# Binder mutations against a Laribacter Phage_TAC_7 protein

The target is the Phage_TAC_7 domain containing protein from Laribacter.

Target sequence: MNEIVITLKKPVQLNGITVNQLRMREPTLGDQLDVNQLAKNNEEREIMMLSRLCDCAHTDLRALTLRDYAALQDAFFRLAADEPAGKNLVDSGAAAGS

Starting binder: NSSLGFSESQAMRKARLATLRDLRRTFRNAKRRYRRVKREGAPKAEIADARRDLQIAGKRLMIYLEMFMPDEPGAAEEIEETEEQVESLIAQ

Here is the predicted structure of the unmutated complex.
């Protein structure tokens, strides 16, 4: 079971508790369907999905810096779109490393 | 304050447009690189790496459109085009 821990550069309050890490789990089809029904527009859809996966209120994520928000987006793509870990043999290729 | 969605919507729209622009750029660059390494007859490992990057970039773009822009008319067409382009390039 894959999950990603995001270490925040600037701590935020999550449910009234100051944290410096968020834990994101893999999105499911059910998460997508629920967010699609609950969100009023495309803008809300993204932050609602990220907050569900991190088990927090979406209003709490609005306090993230843009840098830390981008780190959450990267974690989402790694969980939802990328191939599972296992480190491909071609990862040592120059272009892939950066 | 949920009644003031228009101001927050504009900020999120700008962030989403930047994200989408970056995803499209990454996909374009991955396509260009894959074509180049195939044309040049690069080592097998380098071609495999470029193929994986292309598949990842395409999948990230398609998932972003599908999950966050499901009703956008251009989104469905872009998803299909992206999938076809990846399949076509890999199949040669």
């Amino acid at each position: 079971m894959n999950e990603i821990v995001i270490t925040l550069k600037k701590p935020v309050q999550l449910n009234g508790i100051t944290v410096n890490q968020l834990r994101m789990r893999e999105p499911t089809l059910g998460d997508q369907l629920d967010v699609n029904q609950l969100a009023k527009n495309n803008e809300e859809r993204e932050i609602m999905m990220l907050s569900r996966l991190c088990d927090c209120a979406h209003t709490d994520l609005r306090a993230l810096t843009l840098r830390d928000y981008a780190a959450l987006q990267d974690a989402f793509f790694r969980l939802a779109a990328d191939e599972p870990a296992g480190k491909n043999l071609v990862d040592s290729g120059a272009a892939a490393g950066s | 304050n949920s009644s003031l969605g228009f101001s927050e919507s504009q900020a999120m729209r700008k962030a989403r447009l930047a994200t989408l622009r970056d995803l499209r750029r990454t996909f374009r660059n991955a396509k260009r690189r894959y074509r180049r390494v195939k044309r040049e007859g690069a080592p097998k490992a380098e071609i495999a790496d470029a193929r994986r990057d292309l598949q990842i970039a395409g999948k990230r773009l398609m998932i972003y459109l599908e999950m966050f822009m499901p009703d956008e008319p251009g989104a469905a067409e872009e998803i299909e085009e992206t999938e076809e382009q990846v399949e076509s390039l890999i199949a040669q």

However believable they look, all structures and binding effects here are computed, not measured.

## The face of the second helix

What does tryptophan in place of Lys59, on the binder's second helix, do to the starting design?

It is predicted to diminish binding, so the starting design remains the baseline. Lys59 rests against the target's Ala81. A rigid indole may fit there less easily than a flexible lysine, but the mutant cannot be placed reliably on the target, so its contacts are unknown.

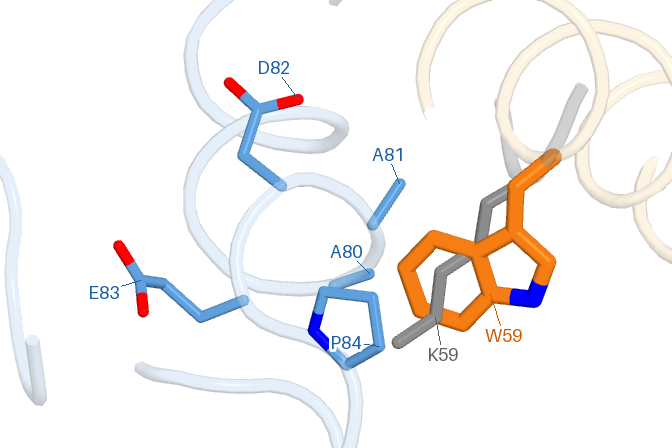
Tryptophan (orange) in place of Lys59 (gray), with target residues Ala80 through Pro84 in blue. These views use one predicted model apiece and draw its polar contacts as dashes; the text follows the consensus of the predictions, so the two can differ.

How does the same helix fare with phenylalanine in place of Tyr64 and tyrosine in place of Met67?

This mutant is a poorer predicted binder and is set aside. Tyr64 hydrogen-bonds to the target's Glu46 and lies against its Phe77, while Met67 nestles among target residues Gln32, Met49 and Phe76. Phenylalanine lacks the bonding hydroxyl, and tyrosine is bulkier than methionine. Either mutation could be responsible, and no dependable model of the complex emerges.

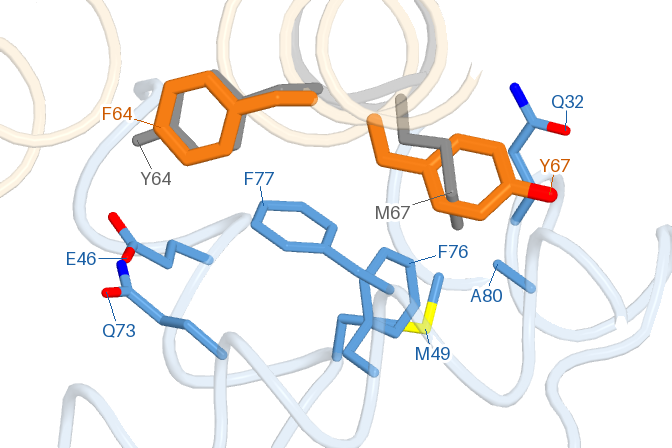
Phenylalanine in place of Tyr64 and tyrosine in place of Met67, near target Gln32, Glu46, Met49, Phe76 and Phe77.

What follows from methionine in place of Arg60, a turn before Tyr64?

The mutation is predicted to be highly deleterious, and the baseline stands. Although close to the target's like-charged Arg78, Arg60 forms salt bridges with its Asp74 and Asp82 and leans on its Phe77. The mutant's binding position is uncertain, but uncharged methionine cannot make those bridges, which plausibly explains the loss.

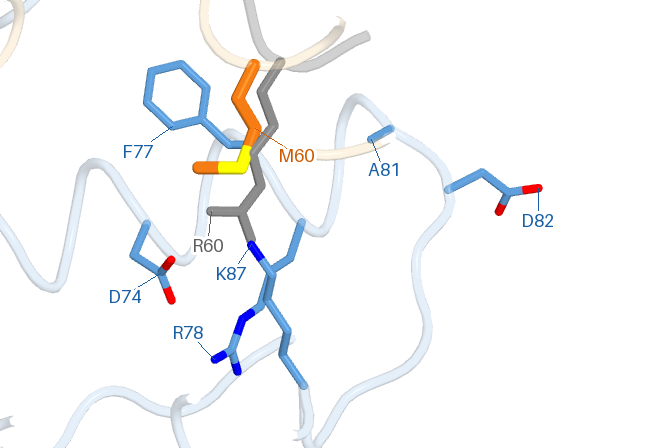
Methionine in place of Arg60, with target Asp74, Phe77, Arg78 and Asp82.

How much does tyrosine in place of Phe68, at the end of this helix, matter?

It is predicted to diminish binding sharply, so Phe68 stays. That ring sits against the target's Met49, Phe76, Arg45 and Glu46. The mutant yields no trustworthy arrangement to inspect, but the only addition is a hydroxyl, suggesting that the site lacks either room or a partner for it.

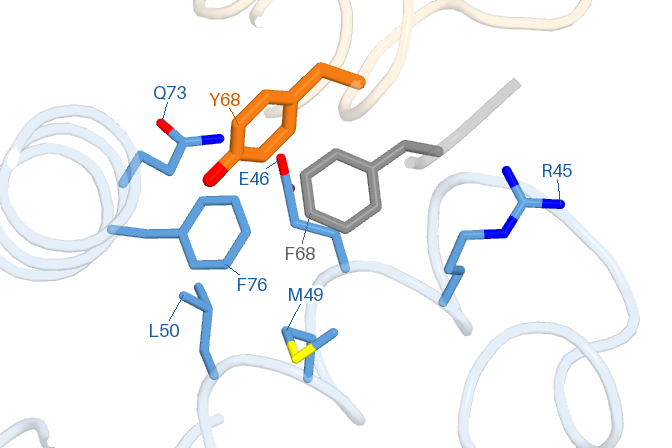
Tyrosine in place of Phe68, among target Arg45, Glu46, Met49, Leu50 and Phe76.

## Both helices and the N-terminal loop

What happens with aspartate in place of Glu8, on the first helix, and glutamate in place of Arg52, on the second?

The pair is predicted to boost binding greatly, and this mutant becomes the baseline. Asp8 preserves the salt bridge to the target's Arg62. Arg52 had paired with target Glu83 and hydrogen-bonded to target Asn88; Glu52 instead forms a salt bridge with target Lys87, as the binder's Asp49 now does too.

Elsewhere, binder Ser2 and Thr26 reach target Glu44 and Ser92, respectively, while Lys59 leaves target Ala81. An acidic patch around the target's Lys87 is an attractive explanation, although neither mutation is tested alone.

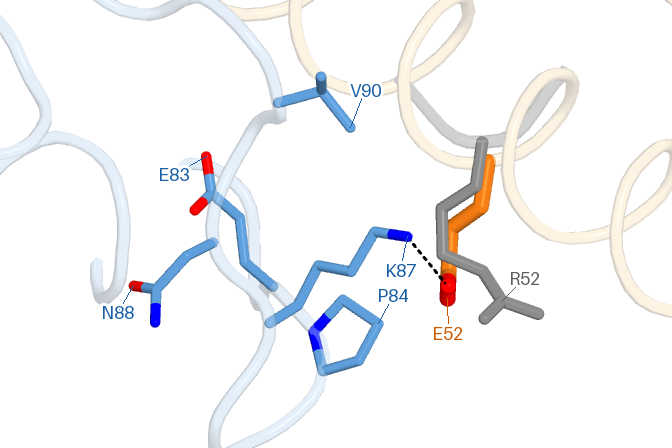
Glutamate in place of Arg52, with target Glu83, Lys87 and Asn88.

What is the effect of leucine in place of Arg25, on the first helix?

It is predicted to be neutral and is not carried forward. Arg25 only grazes the target's Gly93 and Ala94, whereas leucine settles against that glycine. Binder Thr26 and Asn29 gain hydrogen bonds to the target's backbone, but Ser2 loses its bond to target Glu44. These shifts may offset one another or simply matter little.

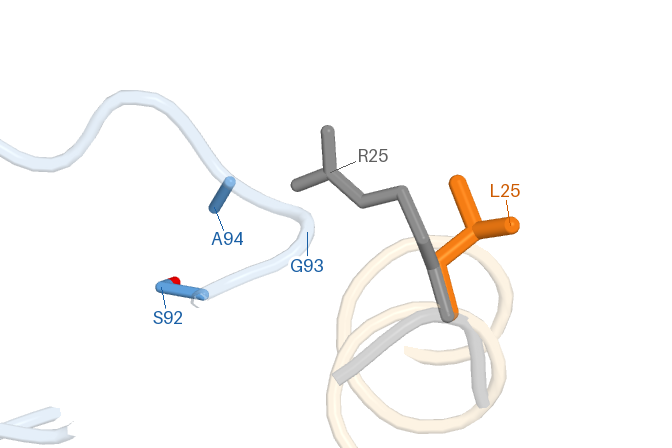
Leucine in place of Arg25, beside target Ser92, Gly93 and Ala94.

How does the binder respond to serine in place of Leu4, in its N-terminal loop, and glutamine in place of Tyr64?

It becomes a far poorer predicted binder, and both mutations are dropped. Leu4 lies against the target's Glu44, but serine finds no lasting partner. Gln64 merely brushes target Glu46 and Phe77, without tyrosine's hydrogen bond or packing, and binder Thr19 loses its bond to target Gln73. The missing ring is a likely cause, though the missing leucine may contribute.

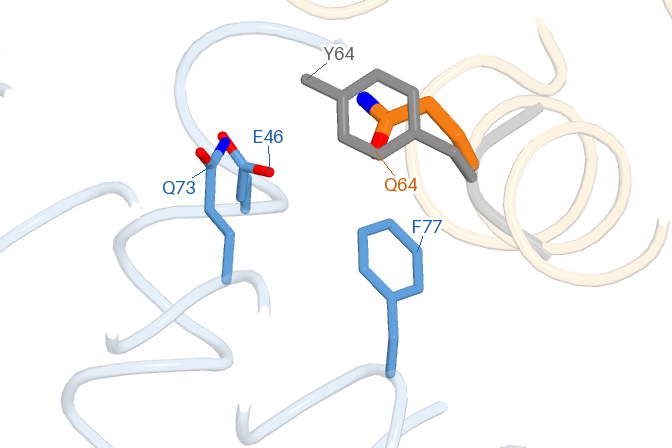
Glutamine in place of Tyr64, with target Glu46, Gln73 and Phe77.

What about lysine in place of Arg13 and arginine in place of Asn29, both on the first helix?

Together they are predicted to be harmless but no help, leaving the baseline unchanged. Lys13 still touches the target's Glu43 without arginine's salt bridge, and Arg29 still touches its Asp91 without asparagine's hydrogen bond. Neither polar interaction appears essential.

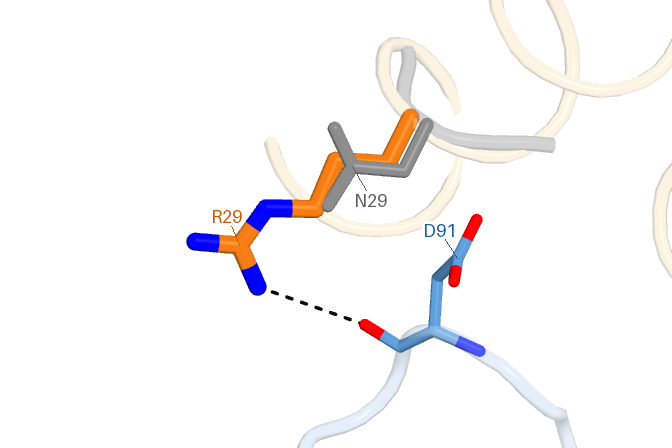
Arginine in place of Asn29, beside target Asp91.

What comes of leucine in place of Ser3, in the N-terminal loop, with glutamine in place of Ser9, on the first helix?

The combination is predicted to be beneficial and becomes the baseline. Ser3 hardly reaches the target's Glu44, whereas Leu3 fits against its Glu44, Met48 and His58 and makes backbone hydrogen bonds to the glutamate and histidine. Gln9, like the serine, only skims the target.

Binder Leu4 also gains contact with target Ile47, and Met12 with target Glu46 and Tyr69. A better-seated N-terminal loop could explain the gain, but the two mutations cannot be credited separately.

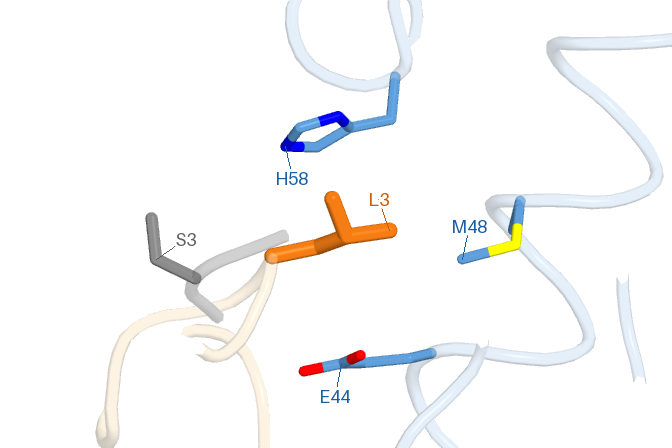
Leucine in place of Ser3, with target Glu44, Met48 and His58.

## The middle of the interface and its flanks

What do arginine in place of Asp8 and histidine in place of Arg16 do on the first helix?

They are predicted to be very harmful and are not kept. Arg8 forfeits the salt bridge to the target's Arg62 and brings a like charge near it. His16 exchanges arginine's contacts with target Asn42 and Glu43, including a salt bridge, for a hydrogen bond to target Glu46. Binder Ser2 and Leu3 also let go of target Glu44. The charge reversal is a reasonable suspect, though histidine may share the blame.

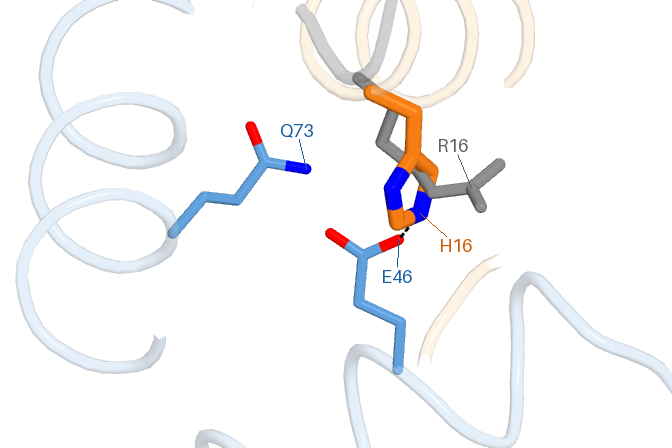
Histidine in place of Arg16, near target Glu46 and Gln73, with the old binder laid onto the new pose.

How does a mutant with histidine in place of Tyr64 and leucine in place of Glu72, in the loop after the second helix, compare?

It is a much poorer predicted binder, so the baseline holds. His64 keeps contact with the target's Phe77 but no longer engages its Glu46, and neither does binder Met12. Position 72 scarcely meets target Asn42 before or after. The loss therefore probably arises at position 64, where histidine may be too short to serve both partners.

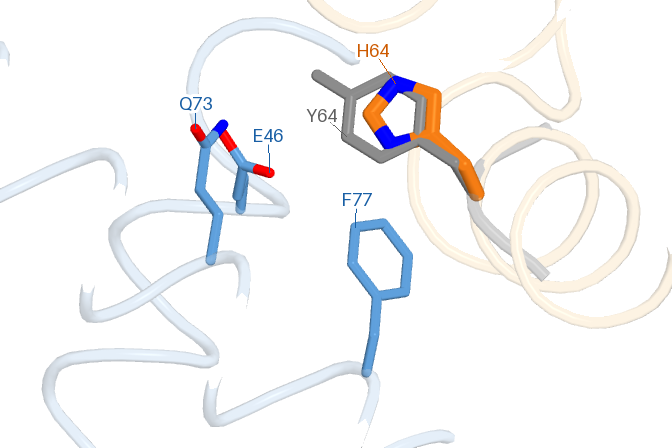
Histidine in place of Tyr64, with target Glu46, Gln73 and Phe77.

What does glutamine in place of Arg16 do on its own?

This mutation is predicted to boost binding and joins the baseline. Glutamine gives up the salt bridge to the target's Glu43 but hydrogen-bonds to its Glu46 and to the backbone of its Asn42. The backbone of binder Asp71 now bonds to that asparagine too. A compact amide that both donates and accepts hydrogen bonds seems to suit this site better than a long cation, despite the acidic surroundings.

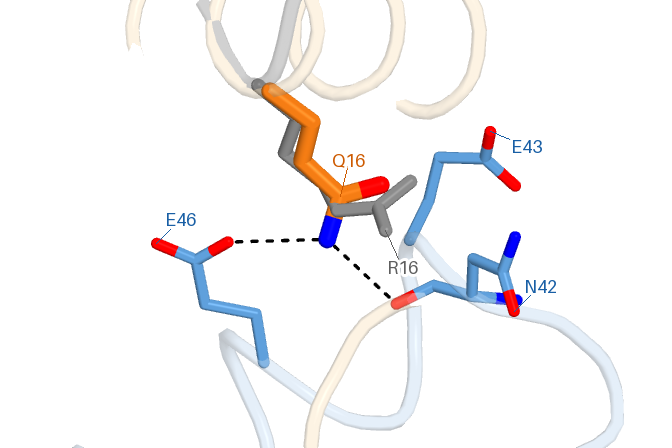
Glutamine in place of Arg16, with target Asn42, Glu43 and Glu46.

What results from leucine in place of Asp49 and isoleucine in place of Arg60, both on the second helix?

The pair is predicted to be strongly deleterious and is discarded. Leu49 loses the salt bridge to the target's Lys87 and finds no steady substitute. Ile60 still meets target Phe77 but cannot reproduce arginine's bridges, which in this baseline go to target Asp74 and Glu83. Binder Asp53 also parts from target Leu89 and Val90. As with methionine earlier, a hydrophobic side chain seems insufficient at position 60, although here both mutations remove charge pairs.

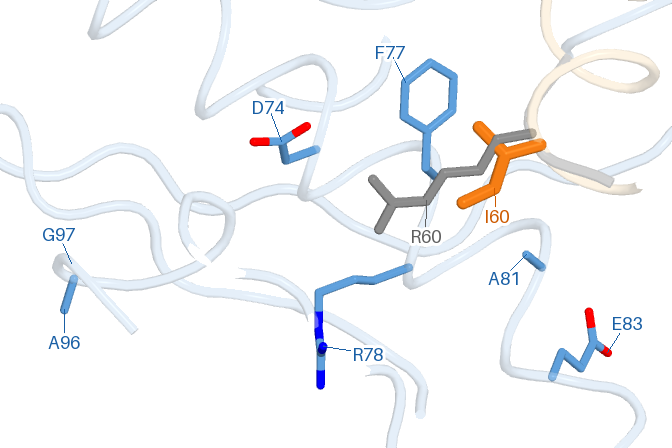
Isoleucine in place of Arg60, with target Asp74, Phe77, Arg78 and Glu83.

How does tyrosine in place of Phe68 behave in this baseline, alongside asparagine in place of Glu72?

These mutations are predicted to diminish binding severely, and neither is retained. Tyr68 stays against the target's Glu46 and Phe76 but loses its Met49, while position 72 remains at the fringe of target Asn42. Given the earlier result for tyrosine alone, the extra hydroxyl is the probable cause.

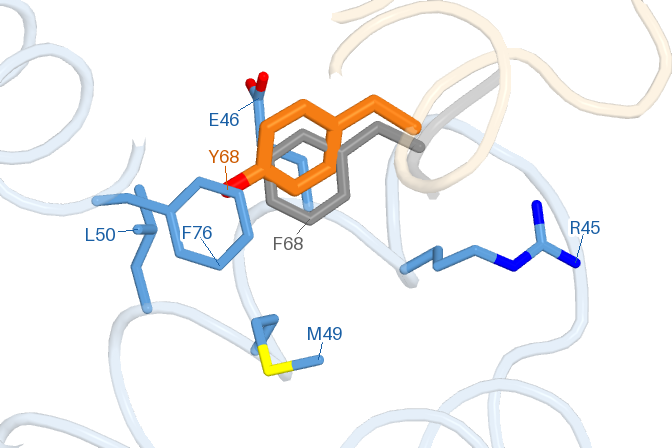
Tyrosine in place of Phe68, with target Glu46, Met49, Leu50 and Phe76.

## The loops and the first helix

What changes with asparagine in place of Leu3 and tyrosine in place of Glu72, both in loops?

The mutations are predicted to be neutral overall, so the baseline stays. Asn3 keeps touching the target's Glu44 but loses the backbone hydrogen bonds and the packing against its Met48 and His58. Tyr72 hardly engages the target. A new salt bridge from binder Arg25 to target Asp91 may compensate, or leucine's contacts may matter less than they appear to.

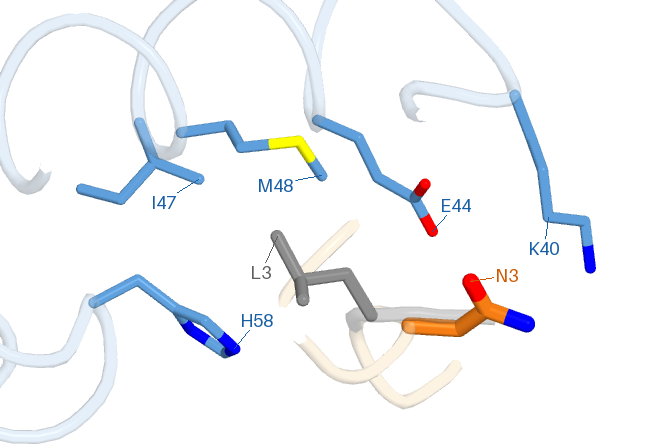
Asparagine in place of Leu3, near target Glu44, Ile47, Met48 and His58.

Does glutamate in place of Gln10, on the first helix, make a difference?

It is predicted to be harmless, with no gain to carry forward. Neither side chain holds a lasting contact with the target, which probably explains why the added charge is tolerated. Binder Met12 regains contact with target Tyr69, to no evident effect.

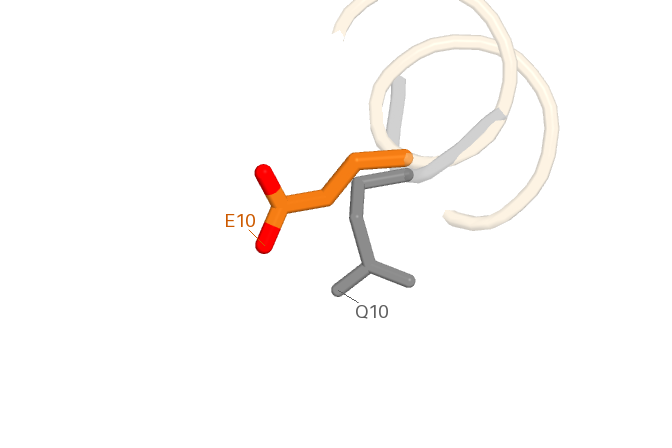
Glutamate in place of Gln10, with no target residue near enough to draw.

How do glutamate in place of Gln9 and alanine in place of Thr26, on the same helix, work out?

The mutant is neither a better nor a poorer predicted binder, and is not adopted. Gln9 rests on the target's Glu43; Glu9 instead pairs with its Lys40 and hydrogen-bonds to its Asn41, but approaches its like-charged Glu44. Attraction and repulsion may cancel. Ala26 sits against target Ser92, where threonine made only glancing contacts nearby.

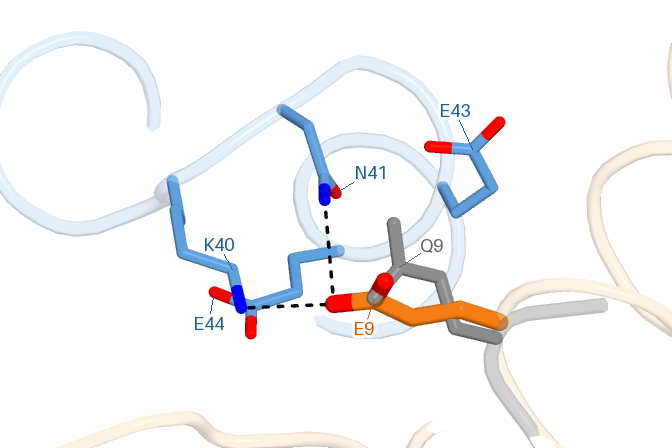
Glutamate in place of Gln9, with target Lys40, Asn41, Glu43 and Glu44.

What do serine in place of Asn1, at the N-terminus, and lysine in place of Glu72 bring?

Their joint effect is predicted to be neutral, and the baseline is retained. The backbone of Ser1 hydrogen-bonds to the target's Lys40, which Asn1 only brushed. Lys72 is as loosely associated with target Asn42 as glutamate was, so charge there seems to count for little.

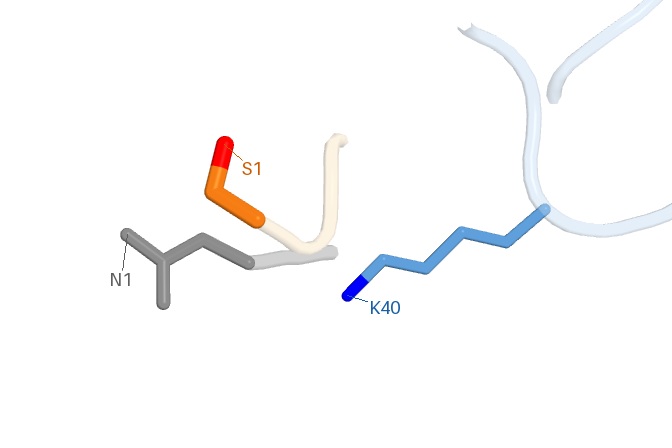
Serine in place of Asn1, beside target Lys40.

## The interface as a whole

The best design overall is: NSLLGFSDQQAMRKAQLATLRDLRRTFRNAKRRYRRVKREGAPKAEIADAREDLQIAGKRLMIYLEMFMPDEPGAAEEIEETEEQVESLIAQ

It is a far better predicted binder than the start, carrying leucine in place of Ser3, aspartate in place of Glu8, glutamine in place of Ser9, glutamine in place of Arg16 and glutamate in place of Arg52.

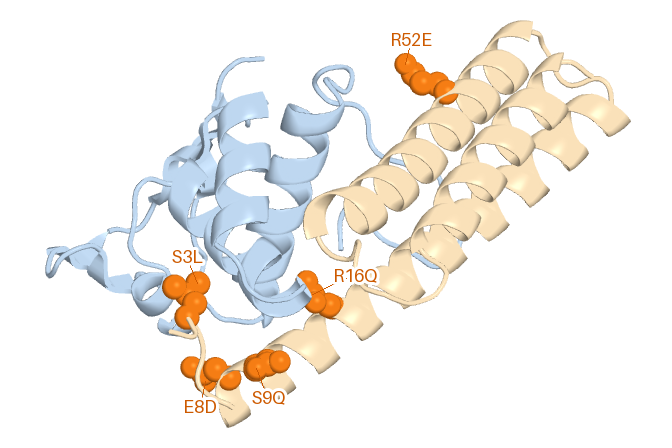
The final complex, with the target pale blue, the binder pale orange and side chains that differ from the start as orange spheres.

The predictions favor a hydrophobic core of binder Ile63, Tyr64, Met67 and Phe68 against the target's Met49, Phe76 and Phe77. Position 64 appears to need tyrosine, whose hydroxyl can reach target Glu46, whereas position 68 prefers phenylalanine.

Around that core, they favor matched charges: arginine at 60 for target Asp74 and Glu83, an acid at 8 for target Arg62, and acids at 49, 52 and 53 for target Lys87. Glutamine is preferred at 16, linking target Asn42 and Glu46. Leucine fits at 3 but seems replaceable, and binder positions 1, 9, 10, 13, 25, 26, 29 and 72 tolerate some variation.

The changes to avoid, by these predictions, are tryptophan at 59, tyrosine at 68 and a hydrophobic replacement at 60, and probably also a positive charge at 8 or the loss of tyrosine at 64.